# Editing a nanobody against ribosomal protein uL23

The target is large ribosomal subunit protein uL23 from the Patescibacteria group.

Target sequence: MKLRPVLTEKSMSEAKKGNYTFFVERNMNKRQIRKMIEDVFGVKVVKVRTMNIVGEVRRTNTGKKRTIKPKKKAIVTLEGKDKIDLFGEVKK

Starting nanobody, numbered sequentially rather than by an antibody scheme: EVQLVESGGGLVQPGRSLTLSCAASGFIIEGNLMGWYRQAPGKQRELVAAIVDDESYYADSVKGRFTISRDNAKNSIYLQMNSLRPEDTALYYCAAKDLYTGANYWGQGTQVTVSS

In silico complex, binder last:
Amino acid sequence: MKLRPVLTEKSMSEAKKGNYTFFVERNMNKRQIRKMIEDVFGVKVVKVRTMNIVGEVRRTNTGKKRTIKPKKKAIVTLEGKDKIDLFGEVKK
Amino acid sequence: EVQLVESGGGLVQPGRSLTLSCAASGFIIEGNLMGWYRQAPGKQRELVAAIVDDESYYADSVKGRFTISRDNAKNSIYLQMNSLRPEDTALYYCAAKDLYTGANYWGQGTQVTVSS
């Protein structure tokens, strides 16, 4: 099961406001997403919002088909002043 | 045992370039979050650049000058640093996060000093 941080300017700007964005497996519910993020990043999540991203088929400049898979995006809000440091804090 | 070993640091003049390398062992970088941090004396450690799959992020202070890249075959990431400035002087750390287990790994750092 793969949790992928979204590394766009918008998502990183939202992170400064305490809102962190990830792509998750489409079959995950909010409870599963909360647990996974808390386990992976060692934080306390108080709110999870999800959005389904519709898939599509596009043609490349060479005319080949490219399939963009449907995805689920999760935006999580952390408890208090918790922050996600993508790599965690360095331990002594 | 997981090791991240940075190299490529040194003393350079302002306006010049350096390439930092980070070789991983005991850890497969493909599919995981990789990045570069730096810490100048008396300052907090800051994220410089990060890469996962085909997405990358850069701190505003280095955007347009630094490029992070990944070579899965060599299990390594790189930081191309162009147009270096004295304020880029810092100890640069390679960092990794295993997105399946949550484990974090850090290198010992490589010093970059930009001075005339």

Every structure here, and every gain, loss or tie in binding, is computed rather than measured.

(1) The binder's Ile28 (CDR1) makes no lasting contact, and its Ser56 (CDR2) grazes target Leu7. Would dropping Ile28→Thr/Ser56→Thr from the panel mean missing a better binder? No, predicted binding is about the same. Neither threonine adds a contact, and the starting design remains the running best.

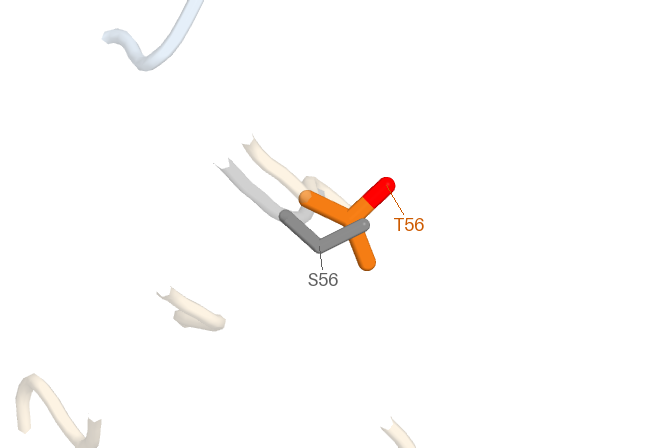
Ser56→Thr, old side chain gray and new orange, with no target residue (blue in other close-ups) near enough to draw. In every panel, a dashed line is a polar contact in that particular model; some don't hold up in repeat predictions, and the text doesn't count them.

(2) The binder's Leu33 (CDR1) rests against target Leu86 and Phe87, while in CDR3 Tyr100 meets target Lys2 and Asn104 meets target Phe87. Is Leu33→His/Tyr100→Ser/Asn104→Pro a stronger binder? No, it is predicted to be far weaker, with no reliable placement. Polar histidine may suit the hydrophobic patch poorly, or proline may distort CDR3.

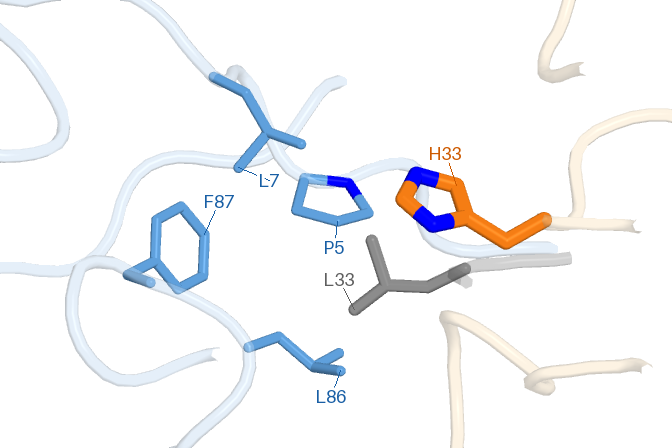
Leu33→His beside target Pro5, Leu7, Leu86 and Phe87.

(3) The binder's Met34 (CDR1) brushes target Phe87, and its Asp53 (CDR2) forms a salt bridge with target Arg4. Does Met34→Val/Asp53→Trp show enhanced affinity over the running best? No, computed affinity is comparable, and the mutant is set aside. Trp53 loses the bridge but still lies against that arginine, so its broad ring may compensate.

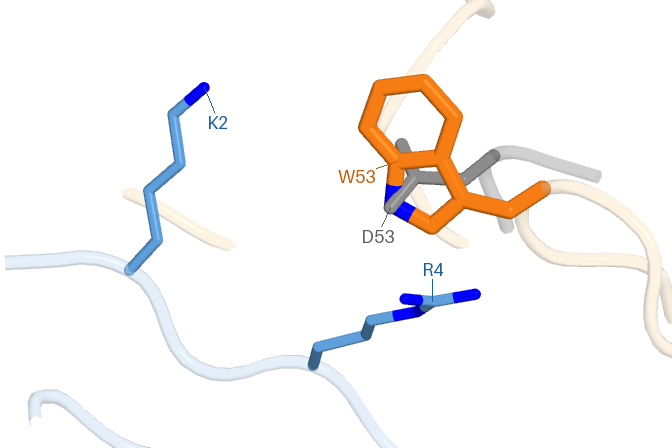
Asp53→Trp beside target Lys2 and Arg4.

(4) The binder's Asp53 pairs with target Arg4, and its Gly102 (CDR3) scarcely reaches target Val40. If we introduce Asp53→Glu/Gly102→Asp, should we expect improvement? Yes, improvement is expected, and this becomes the running best. Glu53 keeps the salt bridge and Asp102 settles against target Val40, although the binder's Lys97 and Leu99 lose contact with target Phe87 and Pro5, respectively. Having a side chain at 102 may help, but neither edit is tested alone.

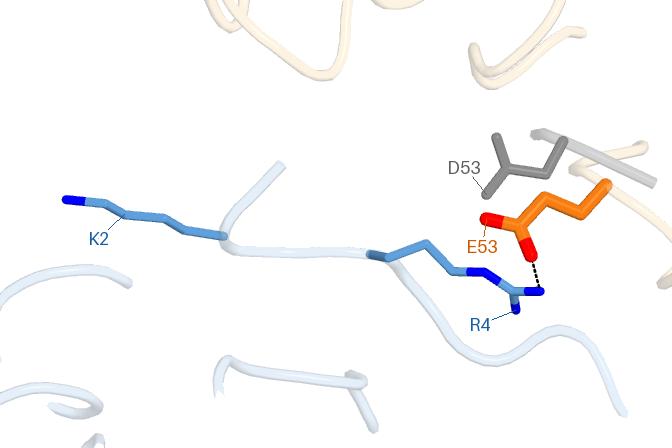
Asp53→Glu beside target Lys2 and Arg4.

(5) The binder's Glu53 and Glu55 (CDR2) both form salt bridges with target Arg4. Glu55 also touches target Leu7 and hydrogen-bonds to its backbone, while Leu99 (CDR3) contacts target Met1 and Arg4. With Glu53→Gln/Glu55→Phe/Leu99→Phe, does binding drop? Yes, predicted binding drops sharply, leaving no dependable complex. Removing both negative charges beside the arginine is a likely cause.

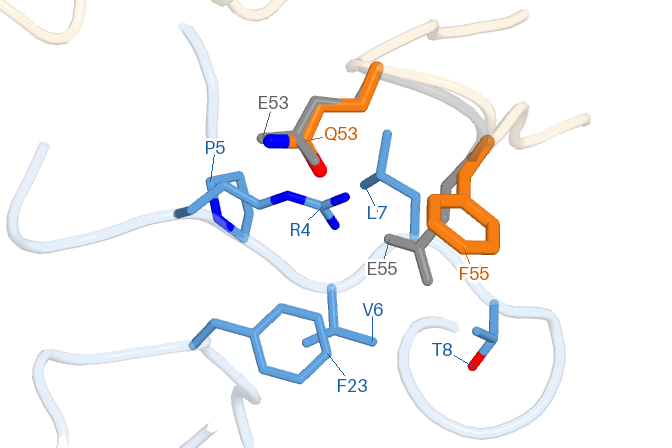
Glu53→Gln/Glu55→Phe overlaid on the earlier pose, near target Arg4 and Leu7.

(6) The binder's Gly35 (CDR1) and Ile51 (CDR2) only skim target Phe87 and Leu7, respectively. Does Gly35→Arg/Ile51→Leu bind less or more avidly than the running best? Far less avidly, by prediction, and its placement is uncertain. Leucine is a conservative change, so suspicion falls on the long, charged arginine, which may crowd the target's aromatic ring.

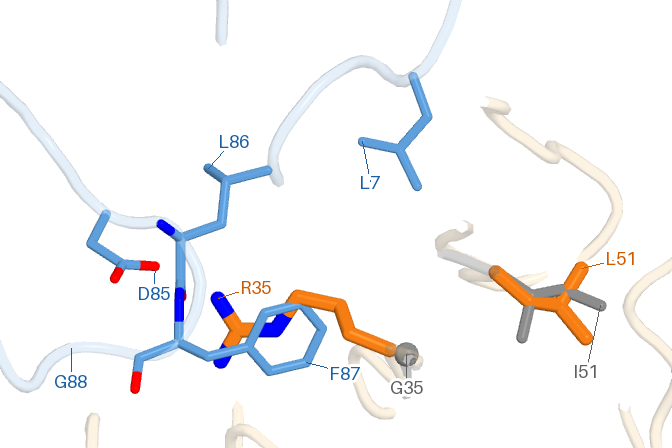
Gly35→Arg/Ile51→Leu overlaid on the earlier pose, near target Leu7 and Phe87.

(7) The binder's Ile51 grazes target Leu7, while its Glu55 holds target Arg4 and Leu7. Would discarding Ile51→Tyr/Glu55→Leu mean missing a better binder? No, modelled binding declines steeply, with no settled arrangement. Leucine's side chain can make neither the salt bridge nor the hydrogen bond, which may explain the loss, though tyrosine's bulk could contribute.

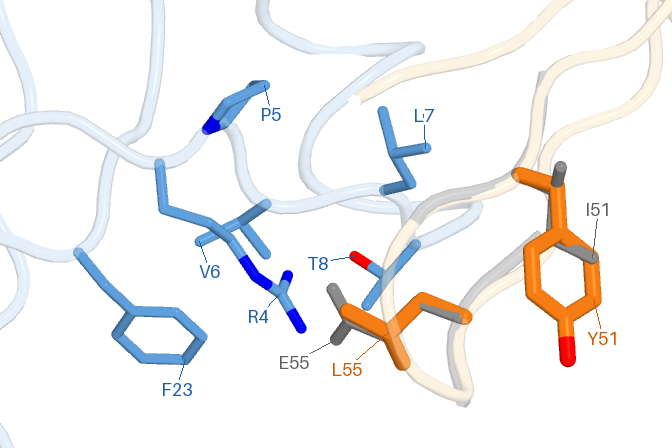
Ile51→Tyr/Glu55→Leu overlaid on the earlier pose, near target Arg4 and Leu7.

(8) The binder's Ser56 brushes target Leu7, its Tyr100 now leans on target Met1, and its Asp102 meets target Val40. Is Ser56→Thr/Tyr100→Asp/Asp102→Gly a stronger binder? No, it is predicted to be weaker. Asp100 finds no steady partner, Gly102 hardly reaches the valine, and the binder's Asp60 loses a salt bridge to target Lys16. Thr56 looks harmless in mutant 1, so the CDR3 edits are the likelier cause.

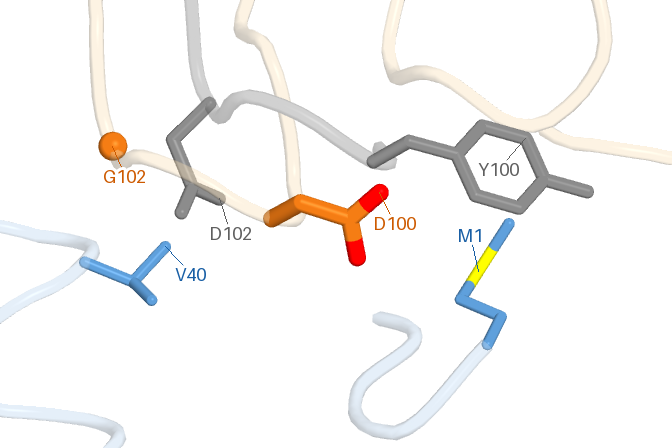
Tyr100→Asp/Asp102→Gly with target Met1 and Val40.

(9) The binder's Leu33 nestles among target Pro5, Leu86 and Phe87, while its Tyr100 and Asp102 touch target Met1 and Val40. Does Leu33→Tyr/Tyr100→Phe/Asp102→Leu show enhanced affinity? No, computed affinity is greatly diminished, and no convincing fit emerges. Tyrosine may be too large for leucine's niche, although the other edits cannot be cleared.

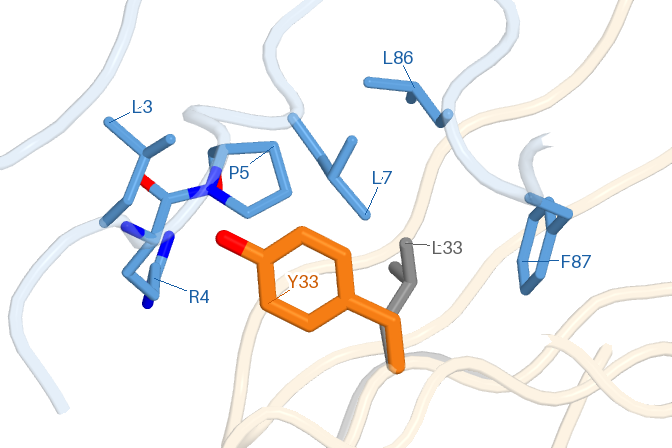
Leu33→Tyr overlaid on the earlier pose, near target Pro5, Leu86 and Phe87.

(10) The binder's Gly35 lies just within reach of target Phe87, and its Glu55 links target Arg4 and Leu7. Should we expect Gly35→Met/Glu55→Met to improve the binder? No, expect a large decline, with no trustworthy placement. Both suspicions from mutants 6 and 7 apply: added bulk at 35 and lost polar bonds at 55.

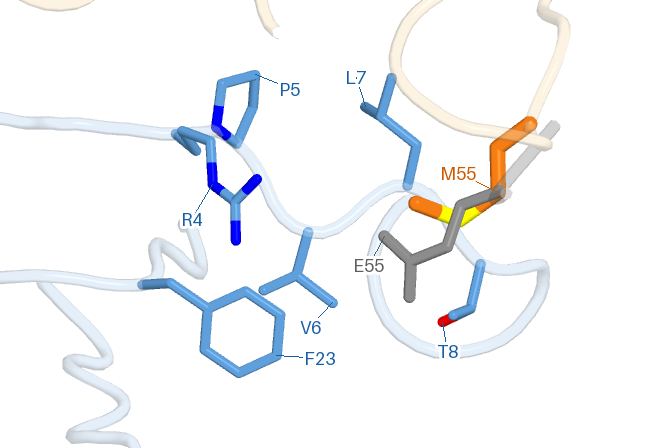
Glu55→Met with target Arg4, Val6, Leu7 and Thr8.

(11) The binder's Glu55 engages target Arg4 and Leu7, its Ser56 skims that leucine, and its Leu99 touches target Met1 and Arg4. Judge Glu55→Arg/Ser56→Arg/Leu99→Val: does binding drop? Yes, it is predicted to drop heavily, and the complex is unresolved. Reversing the charge at 55 probably turns attraction to the target's arginine into repulsion.

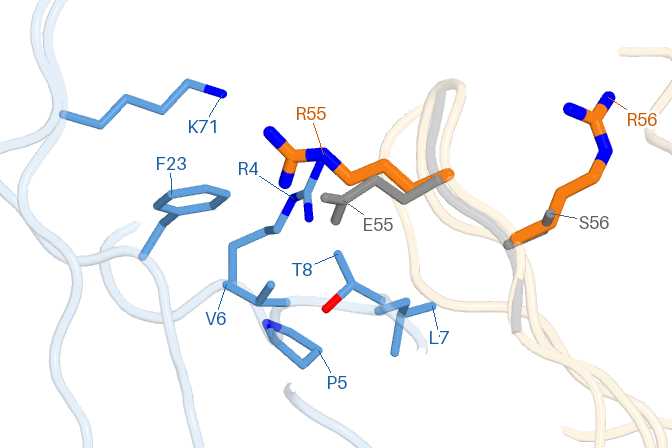
Glu55→Arg/Ser56→Arg overlaid on the earlier pose, near target Arg4, Leu7 and Lys71.

(12) The binder's Leu33 sits against target Pro5, Leu86 and Phe87, and its Ala96 (CDR3) grazes that phenylalanine. Does Leu33→Trp/Ala96→Lys bind less or more avidly? Much less avidly in the prediction, which cannot place it securely. Every ring tried at 33 accompanies a large loss, suggesting a shape preference for leucine, though none is tested alone and lysine could also disrupt the fit.

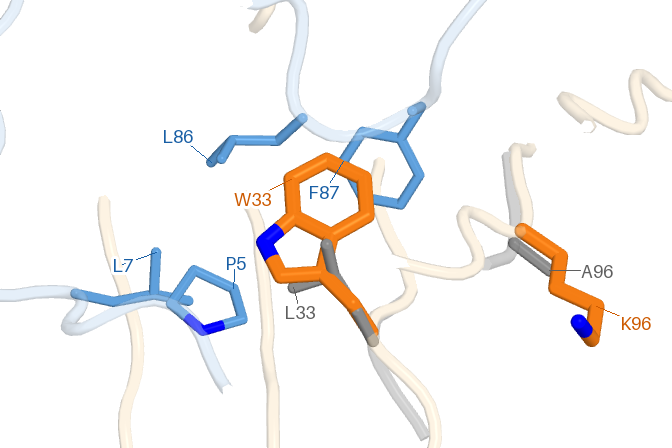
Leu33→Trp/Ala96→Lys overlaid on the earlier pose, near target Pro5, Leu86 and Phe87.

(13) In the binder's CDR3, Leu99 contacts target Met1 and Arg4, Tyr100 target Met1, and Asn104 target Phe87. Would leaving out Leu99→Val/Tyr100→Arg/Asn104→Ser mean missing a better binder? Yes, it is predicted to bind better and becomes the running best. Val99 stays against target Arg4 and makes a backbone-to-backbone hydrogen bond with target Leu3. Arg100 forms a salt bridge with target Glu25, and Ser104 hydrogen-bonds to the backbone of target Phe87. The binder's Lys97 also gains contact with target Leu86 and Phe87. Smaller side chains may let the loop seat more closely, but the credit belongs to the set.

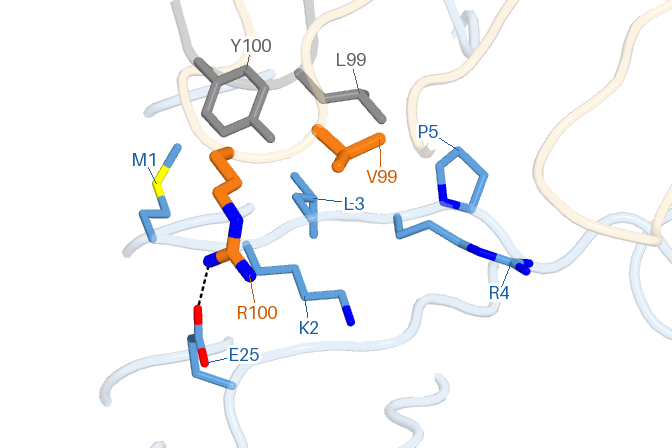
Leu99→Val/Tyr100→Arg with target Met1, Leu3, Arg4 and Glu25.

(14) The binder's Tyr57 (CDR2) rests on target Met12, and its Lys97 (CDR3) lies along target Leu86 and Phe87. Is Tyr57→Met/Lys97→Arg a stronger binder? Yes, it is predicted to be stronger and is carried forward. Met57 reaches both target Leu7 and Met12, while Arg97 trades lysine's packing for a hydrogen bond to the backbone of target Leu86. Together, a flexible hydrophobic chain and a longer hydrogen-bond donor seem to outweigh a lost contact between binder Trp106 and target Val90.

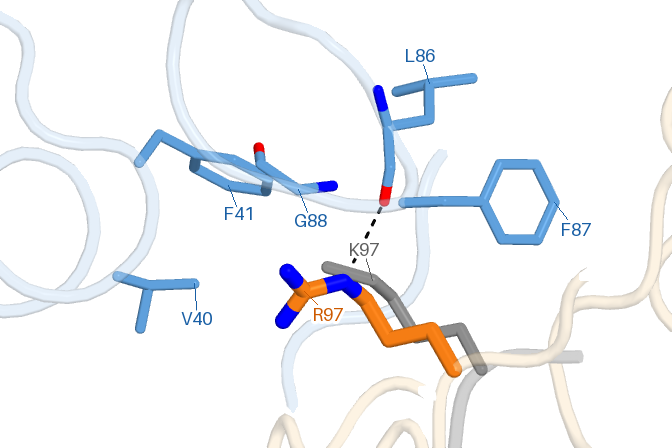
Lys97→Arg with target Phe41, Leu86 and Phe87.

(15) The binder's Arg97 bonds to the backbone of target Leu86, and its Asp102 touches target Val40. Does Arg97→Asn/Asp102→Gly show enhanced affinity over the running best? No, modelled affinity is severely diminished, with no clear binding arrangement. Earlier designs with Gly102 still dock, so asparagine's short reach may be the larger problem.

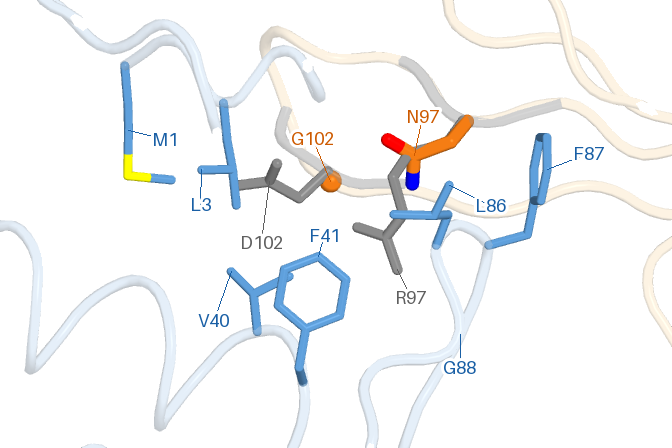
Arg97→Asn/Asp102→Gly overlaid on the earlier pose, near target Val40 and Leu86.

(16) The binder's Ile51 brushes target Leu7, and its Glu53 pairs with target Arg4. If we introduce Ile51→Phe/Glu53→Thr, should we expect improvement? No, expect a steep decline, without a credible fit. Mutant 3 tolerates losing the bridge at 53, so contacts alone explain little. Phenylalanine may instead disturb the shape of CDR2.

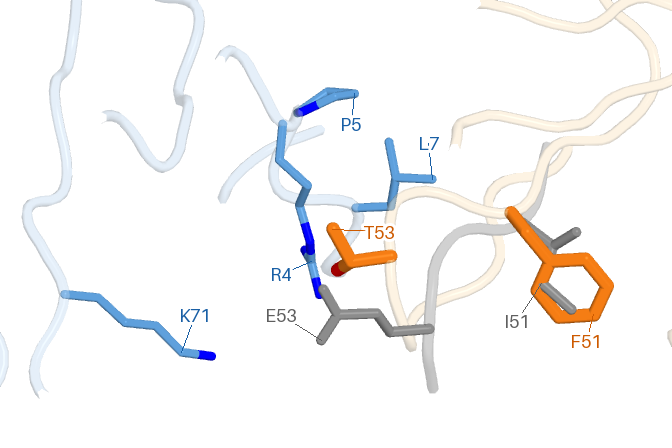
Ile51→Phe/Glu53→Thr overlaid on the earlier pose, near target Arg4, Leu7 and Lys71.

The overall best is mutant 14, carrying Asp53→Glu/Tyr57→Met/Lys97→Arg/Leu99→Val/Tyr100→Arg/Gly102→Asp/Asn104→Ser. It is predicted to bind far better than the start, with moderate confidence in the modelled interface.

Final sequence: EVQLVESGGGLVQPGRSLTLSCAASGFIIEGNLMGWYRQAPGKQRELVAAIVEDESMYADSVKGRFTISRDNAKNSIYLQMNSLRPEDTALYYCAARDVRTDASYWGQGTQVTVSS

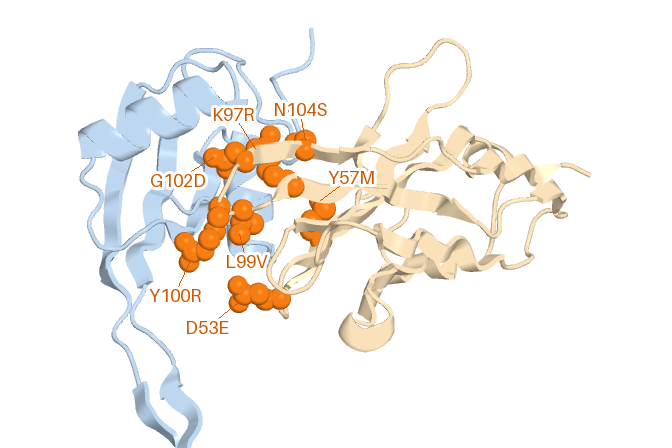
The final complex, target pale blue and binder pale orange, with side chains that differ from the start as orange spheres.

Against this target, the predictions favor a binder that surrounds target Phe87 with hydrophobic side chains: Leu33, Ala50 and Ala95, plus framework Tyr37, Leu47 and Trp106. In CDR2 they favor glutamates at 53 and 55 facing target Arg4, though tryptophan appears tolerated at 53, and a flexible hydrophobic residue at 57 beside target Leu7 and Met12. The binder's framework Arg45, Asp60 and Lys63 add salt bridges to target Asp85, Lys16 and Glu9.

In CDR3 they favor hydrogen bonds to the target's backbone from a long Arg97, the main chain of a compact Val99 and a small Ser104. Asp102 covers target Val40, and Arg100 pairs with target Glu25 despite lying near the like charge of target Lys2.

The predictions disfavor rings at binder positions 33 and 51, bulk at 35, loss of the acid at 55 and a short side chain at 97. Each of these preferences is inferred from edits made in combination.